# A nanobody on the helix and strand of a phage protein

The surface covered by this nanobody comprised one face of a helix, a short loop and the adjoining strand of a coil containing protein from unclassified Caudoviricetes. It offered charged side chains, an aromatic ring and backbone groups available for hydrogen bonding.

Target sequence: MSKEYTTEFVAGLLIRRQIRNALDCLIFRGEDITYHENRGWIDSTFTLKGNRTIVRAVFNTLQQHFE

Starting nanobody: QWQLVESGGGLVQAGGSLRLSCTASGFPVSSYIMGWYRQTAGNEREWVAFIARNGYIEYADSVKGRFTISRDNAKNTVYLQMNSLKPEDTAVYYCATVRDIPGYYSGRGLYWGQGTPVTVSS

Here is the predicted structure of the unmutated complex.
Amino acid sequence: MSKEYTTEFVAGLLIRRQIRNALDCLIFRGEDITYHENRGWIDSTFTLKGNRTIVRAVFNTLQQHFE
Amino acid sequence: QWQLVESGGGLVQAGGSLRLSCTASGFPVSSYIMGWYRQTAGNEREWVAFIARNGYIEYADSVKGRFTISRDNAKNTVYLQMNSLKPEDTAVYYCATVRDIPGYYSGRGLYWGQGTPVTVSS
């Protein structure tokens, strides 16, 4: 049984816009996730929440493409 | 006040075409992902097409090659051109976007219009 899962990661100034766009597309496709972005001066902390399997797949995909 | 108003739905014969419009107020369509969902009787809503703020476009496999999404920033309107319509395209079509949900710990979520019904008859 999957449970709700939360993970955080930091994205630098140059890539945080791309991450926002990617997450918005995933949500629009109906992926059962949500996110919050705490924007700092030189980076953002993203909090990703949802089904554990989905959140882990999204996180791995983002790491593969953006670091 | 954010609003999404759909129009252009109706009754059309199979093989025909319709163009749906979605006019937004309260925000510019160029700054948000905009798109369309549909709901057939007895089923959950499914995404159909979207255009991201950077212009990236995707279509669901079931409509690819038949439907075209476009955006007119001057009219603050998003369109769905539906060609080669089939009876299985019969649904209520909803304009949608992804927006911030209010609150401290809210995240981004889908926001919907009222919908416009489309019926495709044989």

Numbering runs sequentially along each chain rather than by an antibody scheme, and residues belong to the binder unless marked as the target's. All structures and outcomes here reflect how a computational model saw the interface, and none was measured in a laboratory.

At the start, target Phe28 lay among side chains from the framework and all three complementarity-determining regions (CDRs). Arg53 and Glu58 formed salt bridges with target Asp24 and Arg29, respectively. Each variant was made from, and compared with, the best design so far, called the parent.

## Variant 1

The swaps p.Asn54Asp/p.Leu110Met changed a CDR2 asparagine that grazed target Asn21 and a CDR3 leucine that rested on target Phe28. They were predicted to boost binding, and this variant became the parent.

Asp54 formed a salt bridge with target Arg17 and a hydrogen bond to target Asn21, while Met110 kept the leucine's contact. The new charge pair was the likelier cause, although the swaps were not separated.

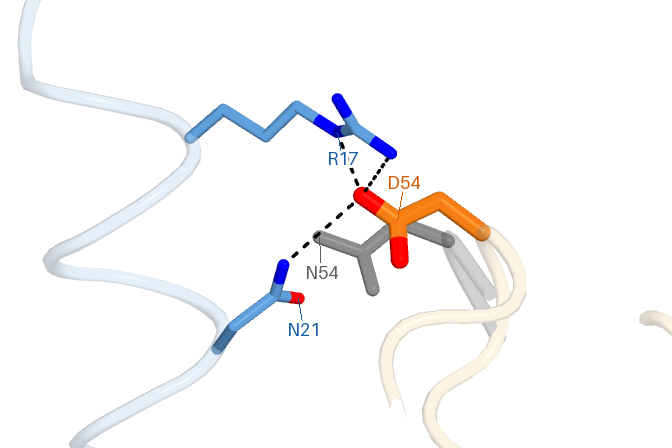
The p.Asn54Asp swap beside target Arg17 and Asn21 (blue), with the old side chain (gray) overlaid on the pose of the new (orange). Throughout, dashed lines are the polar contacts of just the one model drawn; the text follows the consensus of the predictions, so the two can differ.

## Variant 2

In p.Asp54Tyr/p.Tyr105Thr, the partner of target Arg17 was replaced, along with a CDR3 tyrosine that lay against target Tyr35 and paired with its backbone. The variant came out behind in the prediction.

Tyr54 leaned on target Arg20, giving up the salt bridge and hydrogen bond. Thr105 kept the backbone pairing and touched target Ile27 and Tyr35, but the framework lost some of its hold on the helix. Losing either the charge or the CDR3 ring could have mattered.

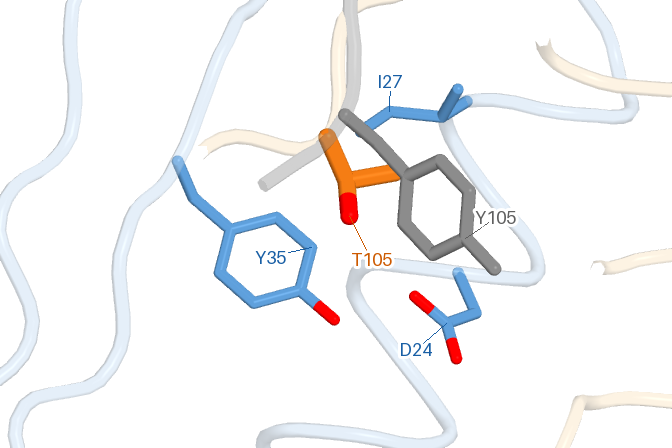
The p.Tyr105Thr swap near target Asp24, Ile27 and Tyr35.

## Variant 3

Next came p.Arg53Met/p.Asp54Glu/p.Tyr104Gln. In CDR2, Arg53 had bonded to target Asp24 and Tyr35, and Asp54 to target Arg17 and Asn21; in CDR3, Tyr104 had touched target His36. The combination was predicted to be harmless, and the parent stayed.

Glu54 preserved the aspartate's bonds, Met53 met target Asn21, and Gln104 found no lasting partner. The binder shifted and gained a salt bridge from Glu58 to target Arg29, perhaps offsetting the one lost.

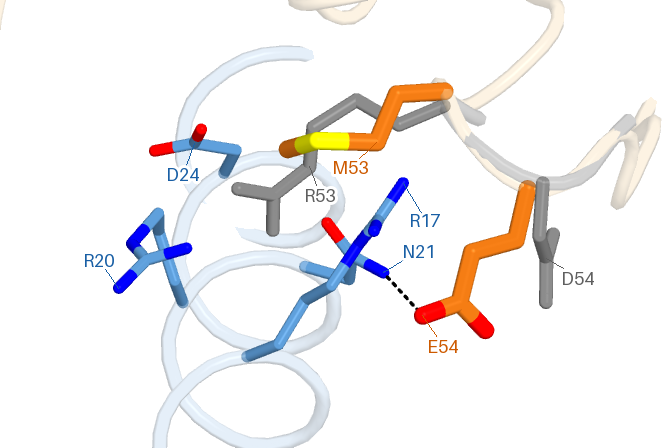
Overlay of p.Arg53Met/p.Asp54Glu with target Arg17, Arg20, Asn21 and Asp24.

## Variant 4

Within CDR3, p.Tyr104Val/p.Ser106Leu replaced the ring on target His36 and a serine that skimmed target Ile27, Ile33 and Thr34. Predicted binding was essentially unchanged, and neither swap was kept. Both new side chains only brushed the strand, suggesting that the ring at 104 contributed little.

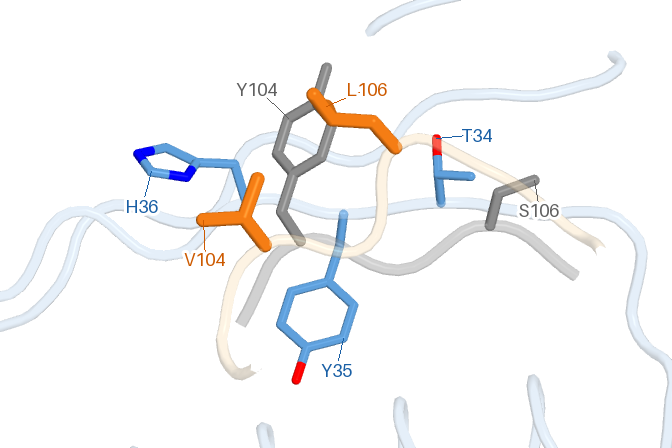
Overlay of p.Tyr104Val/p.Ser106Leu along target Thr34, Tyr35 and His36.

## Variant 5

Before p.Glu58Leu/p.Tyr105Gln, Glu58 of CDR2 lay against target Cys25, and Tyr105 against target Tyr35. The pair was predicted to diminish binding.

Both replacements kept those neighbors, but Gln105 lacked the backbone hydrogen bond. The ring may have helped align CDR3 with the strand, though removing an acid near target Arg29 could also have contributed.

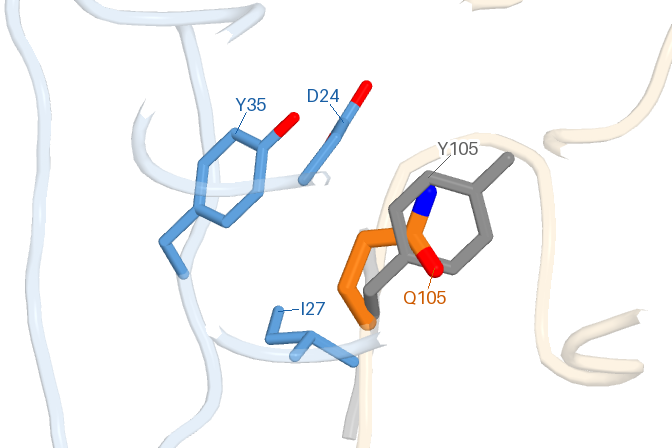
The p.Tyr105Gln swap with target Asp24, Ile27 and Tyr35.

## Variant 6

One residue in each CDR changed in p.Ile33Asp/p.Tyr56Phe/p.Tyr104Asn. Ile33 had contacted target Asp24 and Phe28, Tyr56 target Asn21, and Tyr104 target His36. Together the swaps were predicted to destabilize the complex.

Phe56 kept its contact and Asn104 hydrogen-bonded to target His36, but Asp33 placed a negative charge beside target Asp24, and Tyr105 lost its backbone pairing. Repulsion in place of hydrophobic packing was the probable cost.

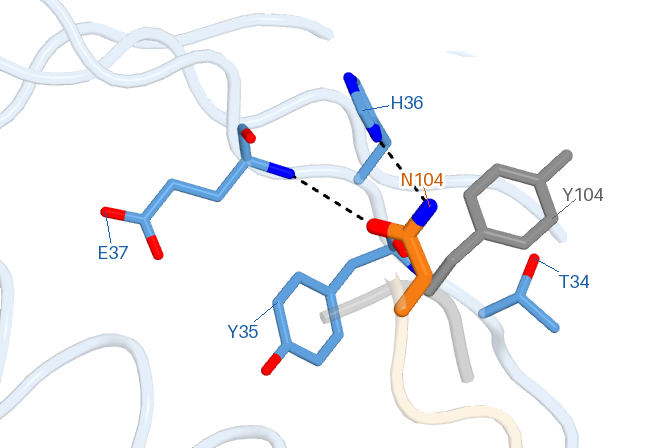
The p.Tyr104Asn swap beside target Thr34, Tyr35, His36 and Glu37.

## Variant 7

With p.Ile33Tyr/p.Ser106Thr/p.Met110Val, two neighbors of target Phe28 changed, as did the serine near the strand. This set was predicted to be harmful.

Tyr33 retained the isoleucine's contacts and Thr106 paired with the backbone of target Tyr35, yet Val110 made no stable contact. Valine was probably too short to reach target Phe28, although the other swaps may have shared the blame.

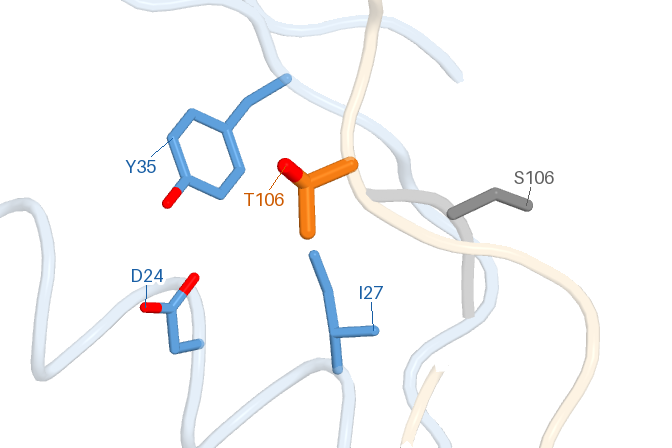
Overlay of p.Ser106Thr near target Asp24, Ile27 and Tyr35.

## Variant 8

The pair p.Ile33Pro/p.Ser106Thr again replaced the CDR1 isoleucine on target Asp24 and Phe28 and the lightly engaged CDR3 serine. In the prediction, it came out behind the parent.

Thr106 touched target Thr34, Pro33 reached only target Asp24, and Val98 left target Ile27. Poorer coverage of target Phe28 was a plausible cause, but Thr106 could not be excluded.

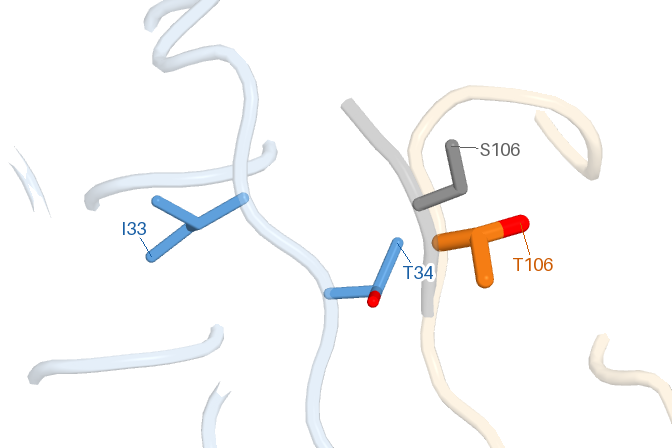
The p.Ser106Thr swap beside target Ile33 and Thr34.

## Variant 9

Two arginines entered with p.Gly35Arg/p.Tyr104Arg, replacing a CDR1 glycine at the edge of target Phe28 and the tyrosine on target His36. They were predicted to diminish binding severely.

No reliable pose emerged, so contacts could not explain the result. Since position 104 had tolerated other residues, crowding at position 35 seemed the likelier cause.

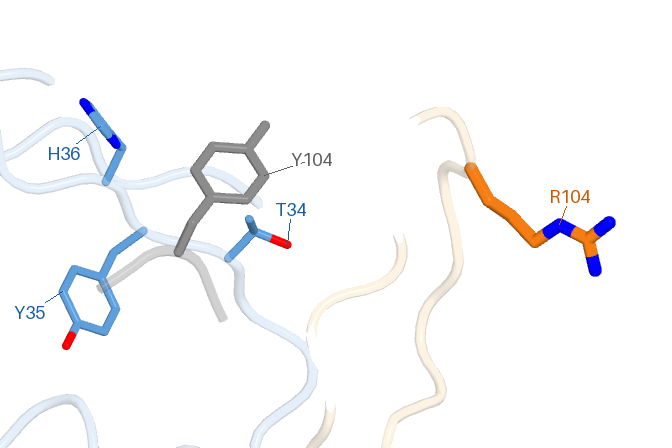
The p.Tyr104Arg swap, placed on the parent's pose, near target Thr34, Tyr35 and His36.

## Variant 10

The residues changed by p.Met34Val/p.Gly35Ser/p.Gly103Glu had made only glancing contacts: the CDR1 pair with target Phe28, and Gly103 of CDR3 with target Tyr35, His36 and Glu37. The swaps were predicted to destabilize the complex.

Val34 had no steady partner, and Glu103 made a backbone bond to target Glu37. Ser35 pressed on target Phe28, while framework Tyr37 and Trp47 lost their packing against it. Even a small side chain at 35 may have displaced that ring.

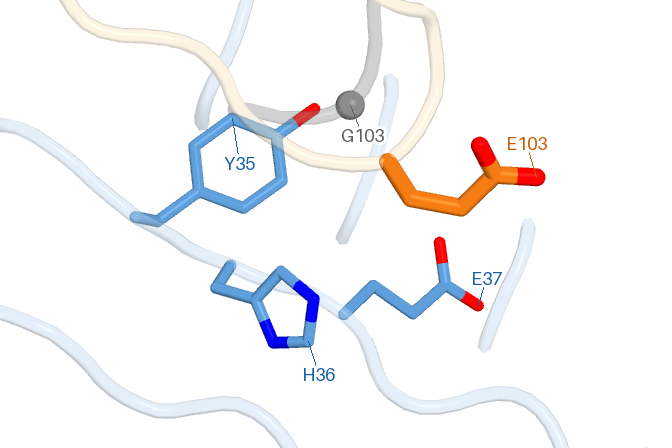
The p.Gly103Glu swap with target Tyr35, His36 and Glu37.

## Variant 11

CDR3 carried all of p.Pro102Gly/p.Gly107Ala/p.Met110Tyr. Pro102 had lacked a steady contact, Gly107 had skimmed target Ile27, Glu31 and Ile33, and Met110 had rested on target Phe28. The variant came out level in the prediction and was not retained.

Gly102 grazed target His36, and Ala107 met target Gly30. Tyr110 stayed on target Phe28 and hydrogen-bonded to the surrounding target backbone. Those bonds may merely have repaid the cost of taking a hydroxyl out of water.

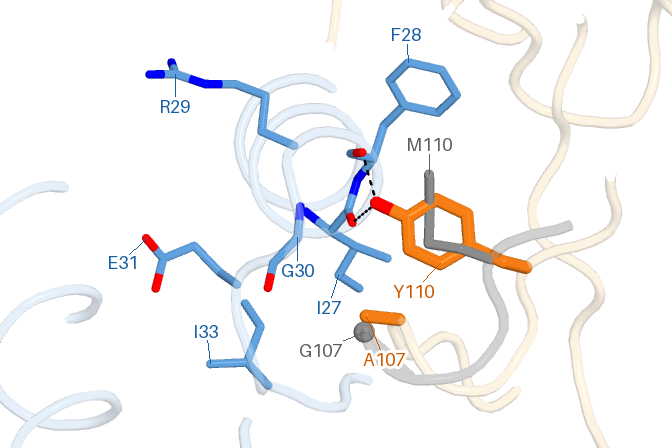
The p.Gly107Ala/p.Met110Tyr swaps beside target Ile27 through Glu31 and target Ile33.

## Variant 12

In CDR2, p.Phe50Tyr/p.Arg53His altered a ring lying across target Asp24, Cys25 and Phe28, and the arginine bonded to target Asp24 and Tyr35. The swaps were predicted to be harmless but were not carried forward.

In a shifted pose, Tyr50 covered target Cys25, Phe28 and Arg29, and His53 hydrogen-bonded to target Asp24. Glu58 again paired with target Arg29, so gains and losses apparently balanced.

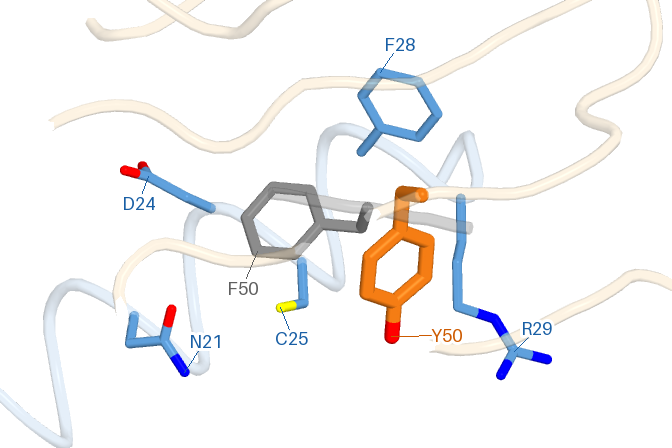
The p.Phe50Tyr swap facing target Asn21, Asp24, Cys25, Phe28 and Arg29.

## Variant 13

The swaps p.Gly35Leu/p.Phe50Met replaced the glycine bordering target Phe28 and the CDR2 ring spanning the helix. The variant came out far behind in the prediction.

Leu35 contacted target Phe28, Met50 reached only target Cys25, and the binder moved, with Tyr37 losing contacts to target Phe28 and Arg29. Leucine probably occupied space that the target's ring needed, with the loss of Phe50 perhaps adding to the damage.

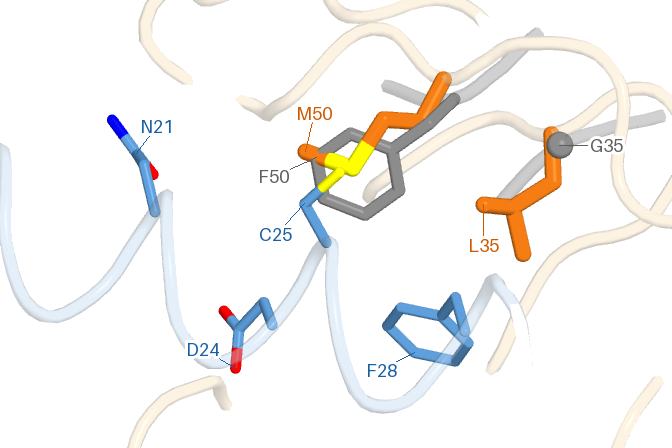
The p.Gly35Leu/p.Phe50Met swaps near target Asn21, Asp24, Cys25 and Phe28.

## Variant 14

Larger side chains arrived with p.Asp54Trp/p.Gly107Leu, in place of the acid paired with target Arg17 and the glycine near the target's loop. They were predicted to be harmful.

Trp54 lay on target Asn21 and Cys25, and Leu107 on target Gly30, Glu31 and Asp32. The added packing apparently failed to make up for the lost polar bonds and the departure of Ile33 and Phe50 from target Asp24.

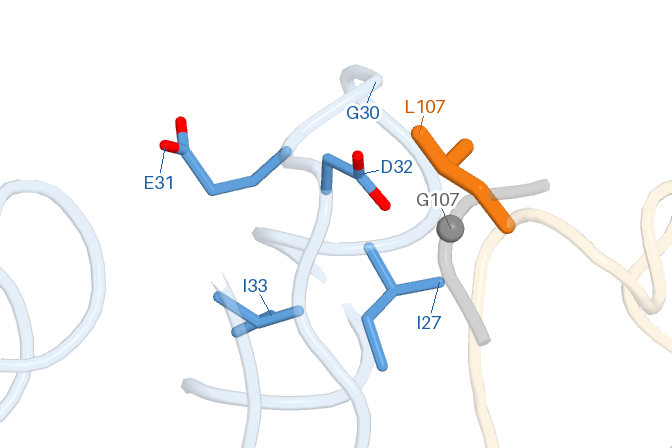
The p.Gly107Leu swap beside target Ile27 and target Gly30 through Ile33.

## Variant 15

In p.Phe50Asn/p.Gly107Thr, polar residues replaced the ring over target Asp24, Cys25 and Phe28 and the CDR3 glycine that skimmed target Ile27. The pair was predicted to stabilize the complex, making this the new parent.

Asn50 touched only target Phe28, while Ile33 and Tyr56 took up target Cys25. Thr107 settled against target Ile27 and Gly30. Its compact branch may have filled a gap that alanine and leucine fitted less well, though its effect was not isolated.

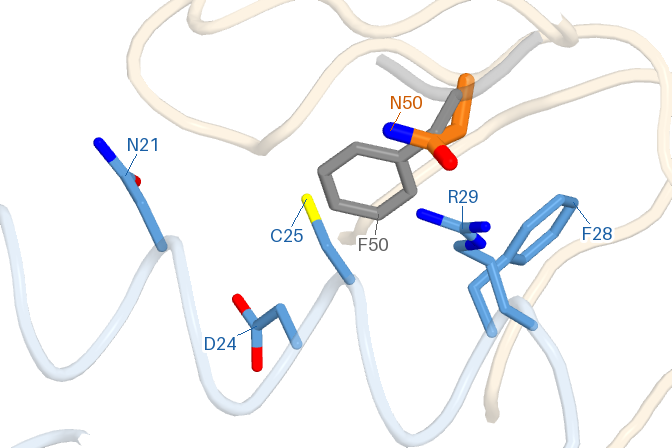
The p.Phe50Asn swap with target Asn21, Asp24, Cys25, Phe28 and Arg29.

## Variant 16

The set p.Asn50Phe/p.Pro102Gly/p.Met110Phe put rings at two positions touching target Phe28 and removed a proline with no steady contact. It was predicted to be helpful and became the parent.

Phe50 regained target Asp24 and Cys25, Phe110 lay against target Phe28, and Gly102 remained unengaged. A more aromatic enclosure was a plausible reason, achieved without the hydroxyl that Tyr110 had brought. Restoring Phe50 at no evident cost also hinted that Thr107 had driven the preceding gain.

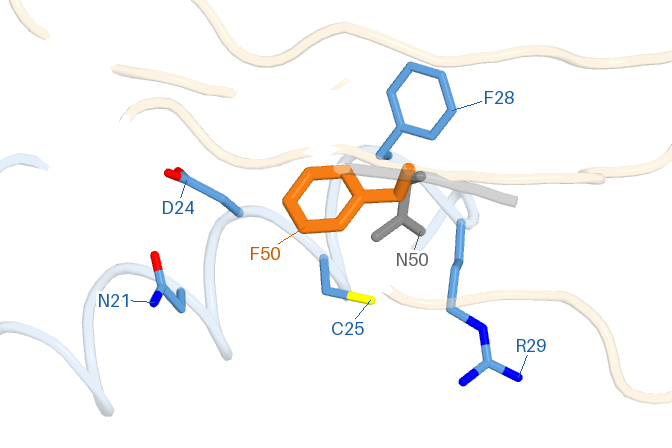
The p.Asn50Phe swap facing target Asn21, Asp24, Cys25, Phe28 and Arg29.

## Variant 17

Before p.Ile33Leu/p.Arg53Ala/p.Tyr105Phe, Ile33 touched target Asp24 and Phe28, and Tyr105 paired with target Tyr35. Arg53 bonded to target Asp24 and Tyr35 but sat near the like charge of target Arg20. Predicted binding held steady, and the parent remained.

Leu33 and Phe105 preserved their predecessors' contacts. Ala53 made a backbone hydrogen bond to target Arg17, which lost its salt bridge with Asp54. Relief of repulsion and new packing on target Asn21 and Cys25 may have offset the missing charge pairs.

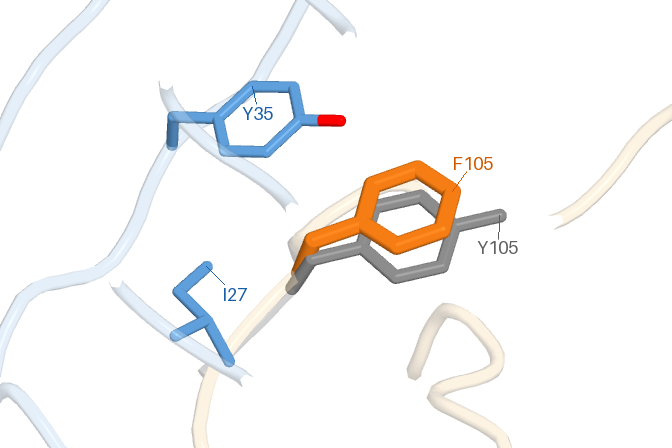
The p.Tyr105Phe swap beside target Ile27 and Tyr35.

## What the target asked of a binder

Variant 16 was the best design overall and came out far ahead of the start in the prediction, with a confidently modelled interface. Its net changes were p.Asn54Asp/p.Pro102Gly/p.Gly107Thr/p.Leu110Phe.

Final nanobody: QWQLVESGGGLVQAGGSLRLSCTASGFPVSSYIMGWYRQTAGNEREWVAFIARDGYIEYADSVKGRFTISRDNAKNTVYLQMNSLKPEDTAVYYCATVRDIGGYYSTRGFYWGQGTPVTVSS

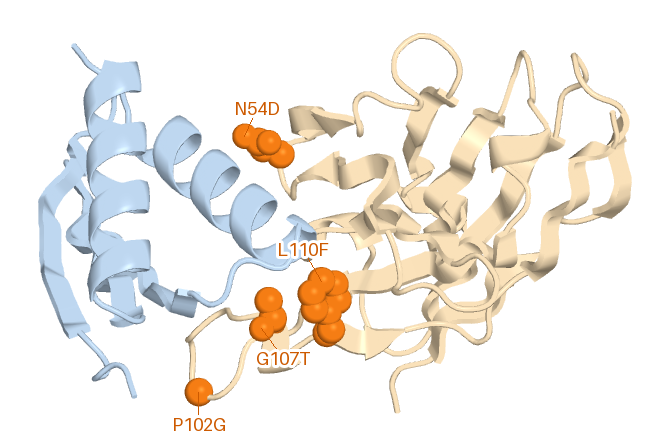
The final complex, with the target pale blue, the binder pale orange and side chains that differ from the start as orange spheres.

Because swaps came in groups, preferences at single positions remained inferences. Above all, the predictions favored a hydrophobic pocket around target Phe28, built from Tyr37, Trp47, Phe50 and Ala96, with isoleucine or leucine at 33 and a large side chain such as phenylalanine at 110. Glycine at 35 appeared to leave room for the target's ring, whereas position 50 also accepted tyrosine or asparagine.

Around that pocket, they favored an acid at 54 near target Arg17 and Asn21, threonine at 107 against target Ile27 and Gly30, and an aromatic residue at 105 with its backbone paired to target Tyr35. Positions 53 and 104 were permissive, and individual salt bridges could be traded for other contacts. The predictions disfavored aspartate, proline or tyrosine at 33, bulky rings at 54, threonine or glutamine at 105, valine at 110 and, most strongly, added bulk at 35.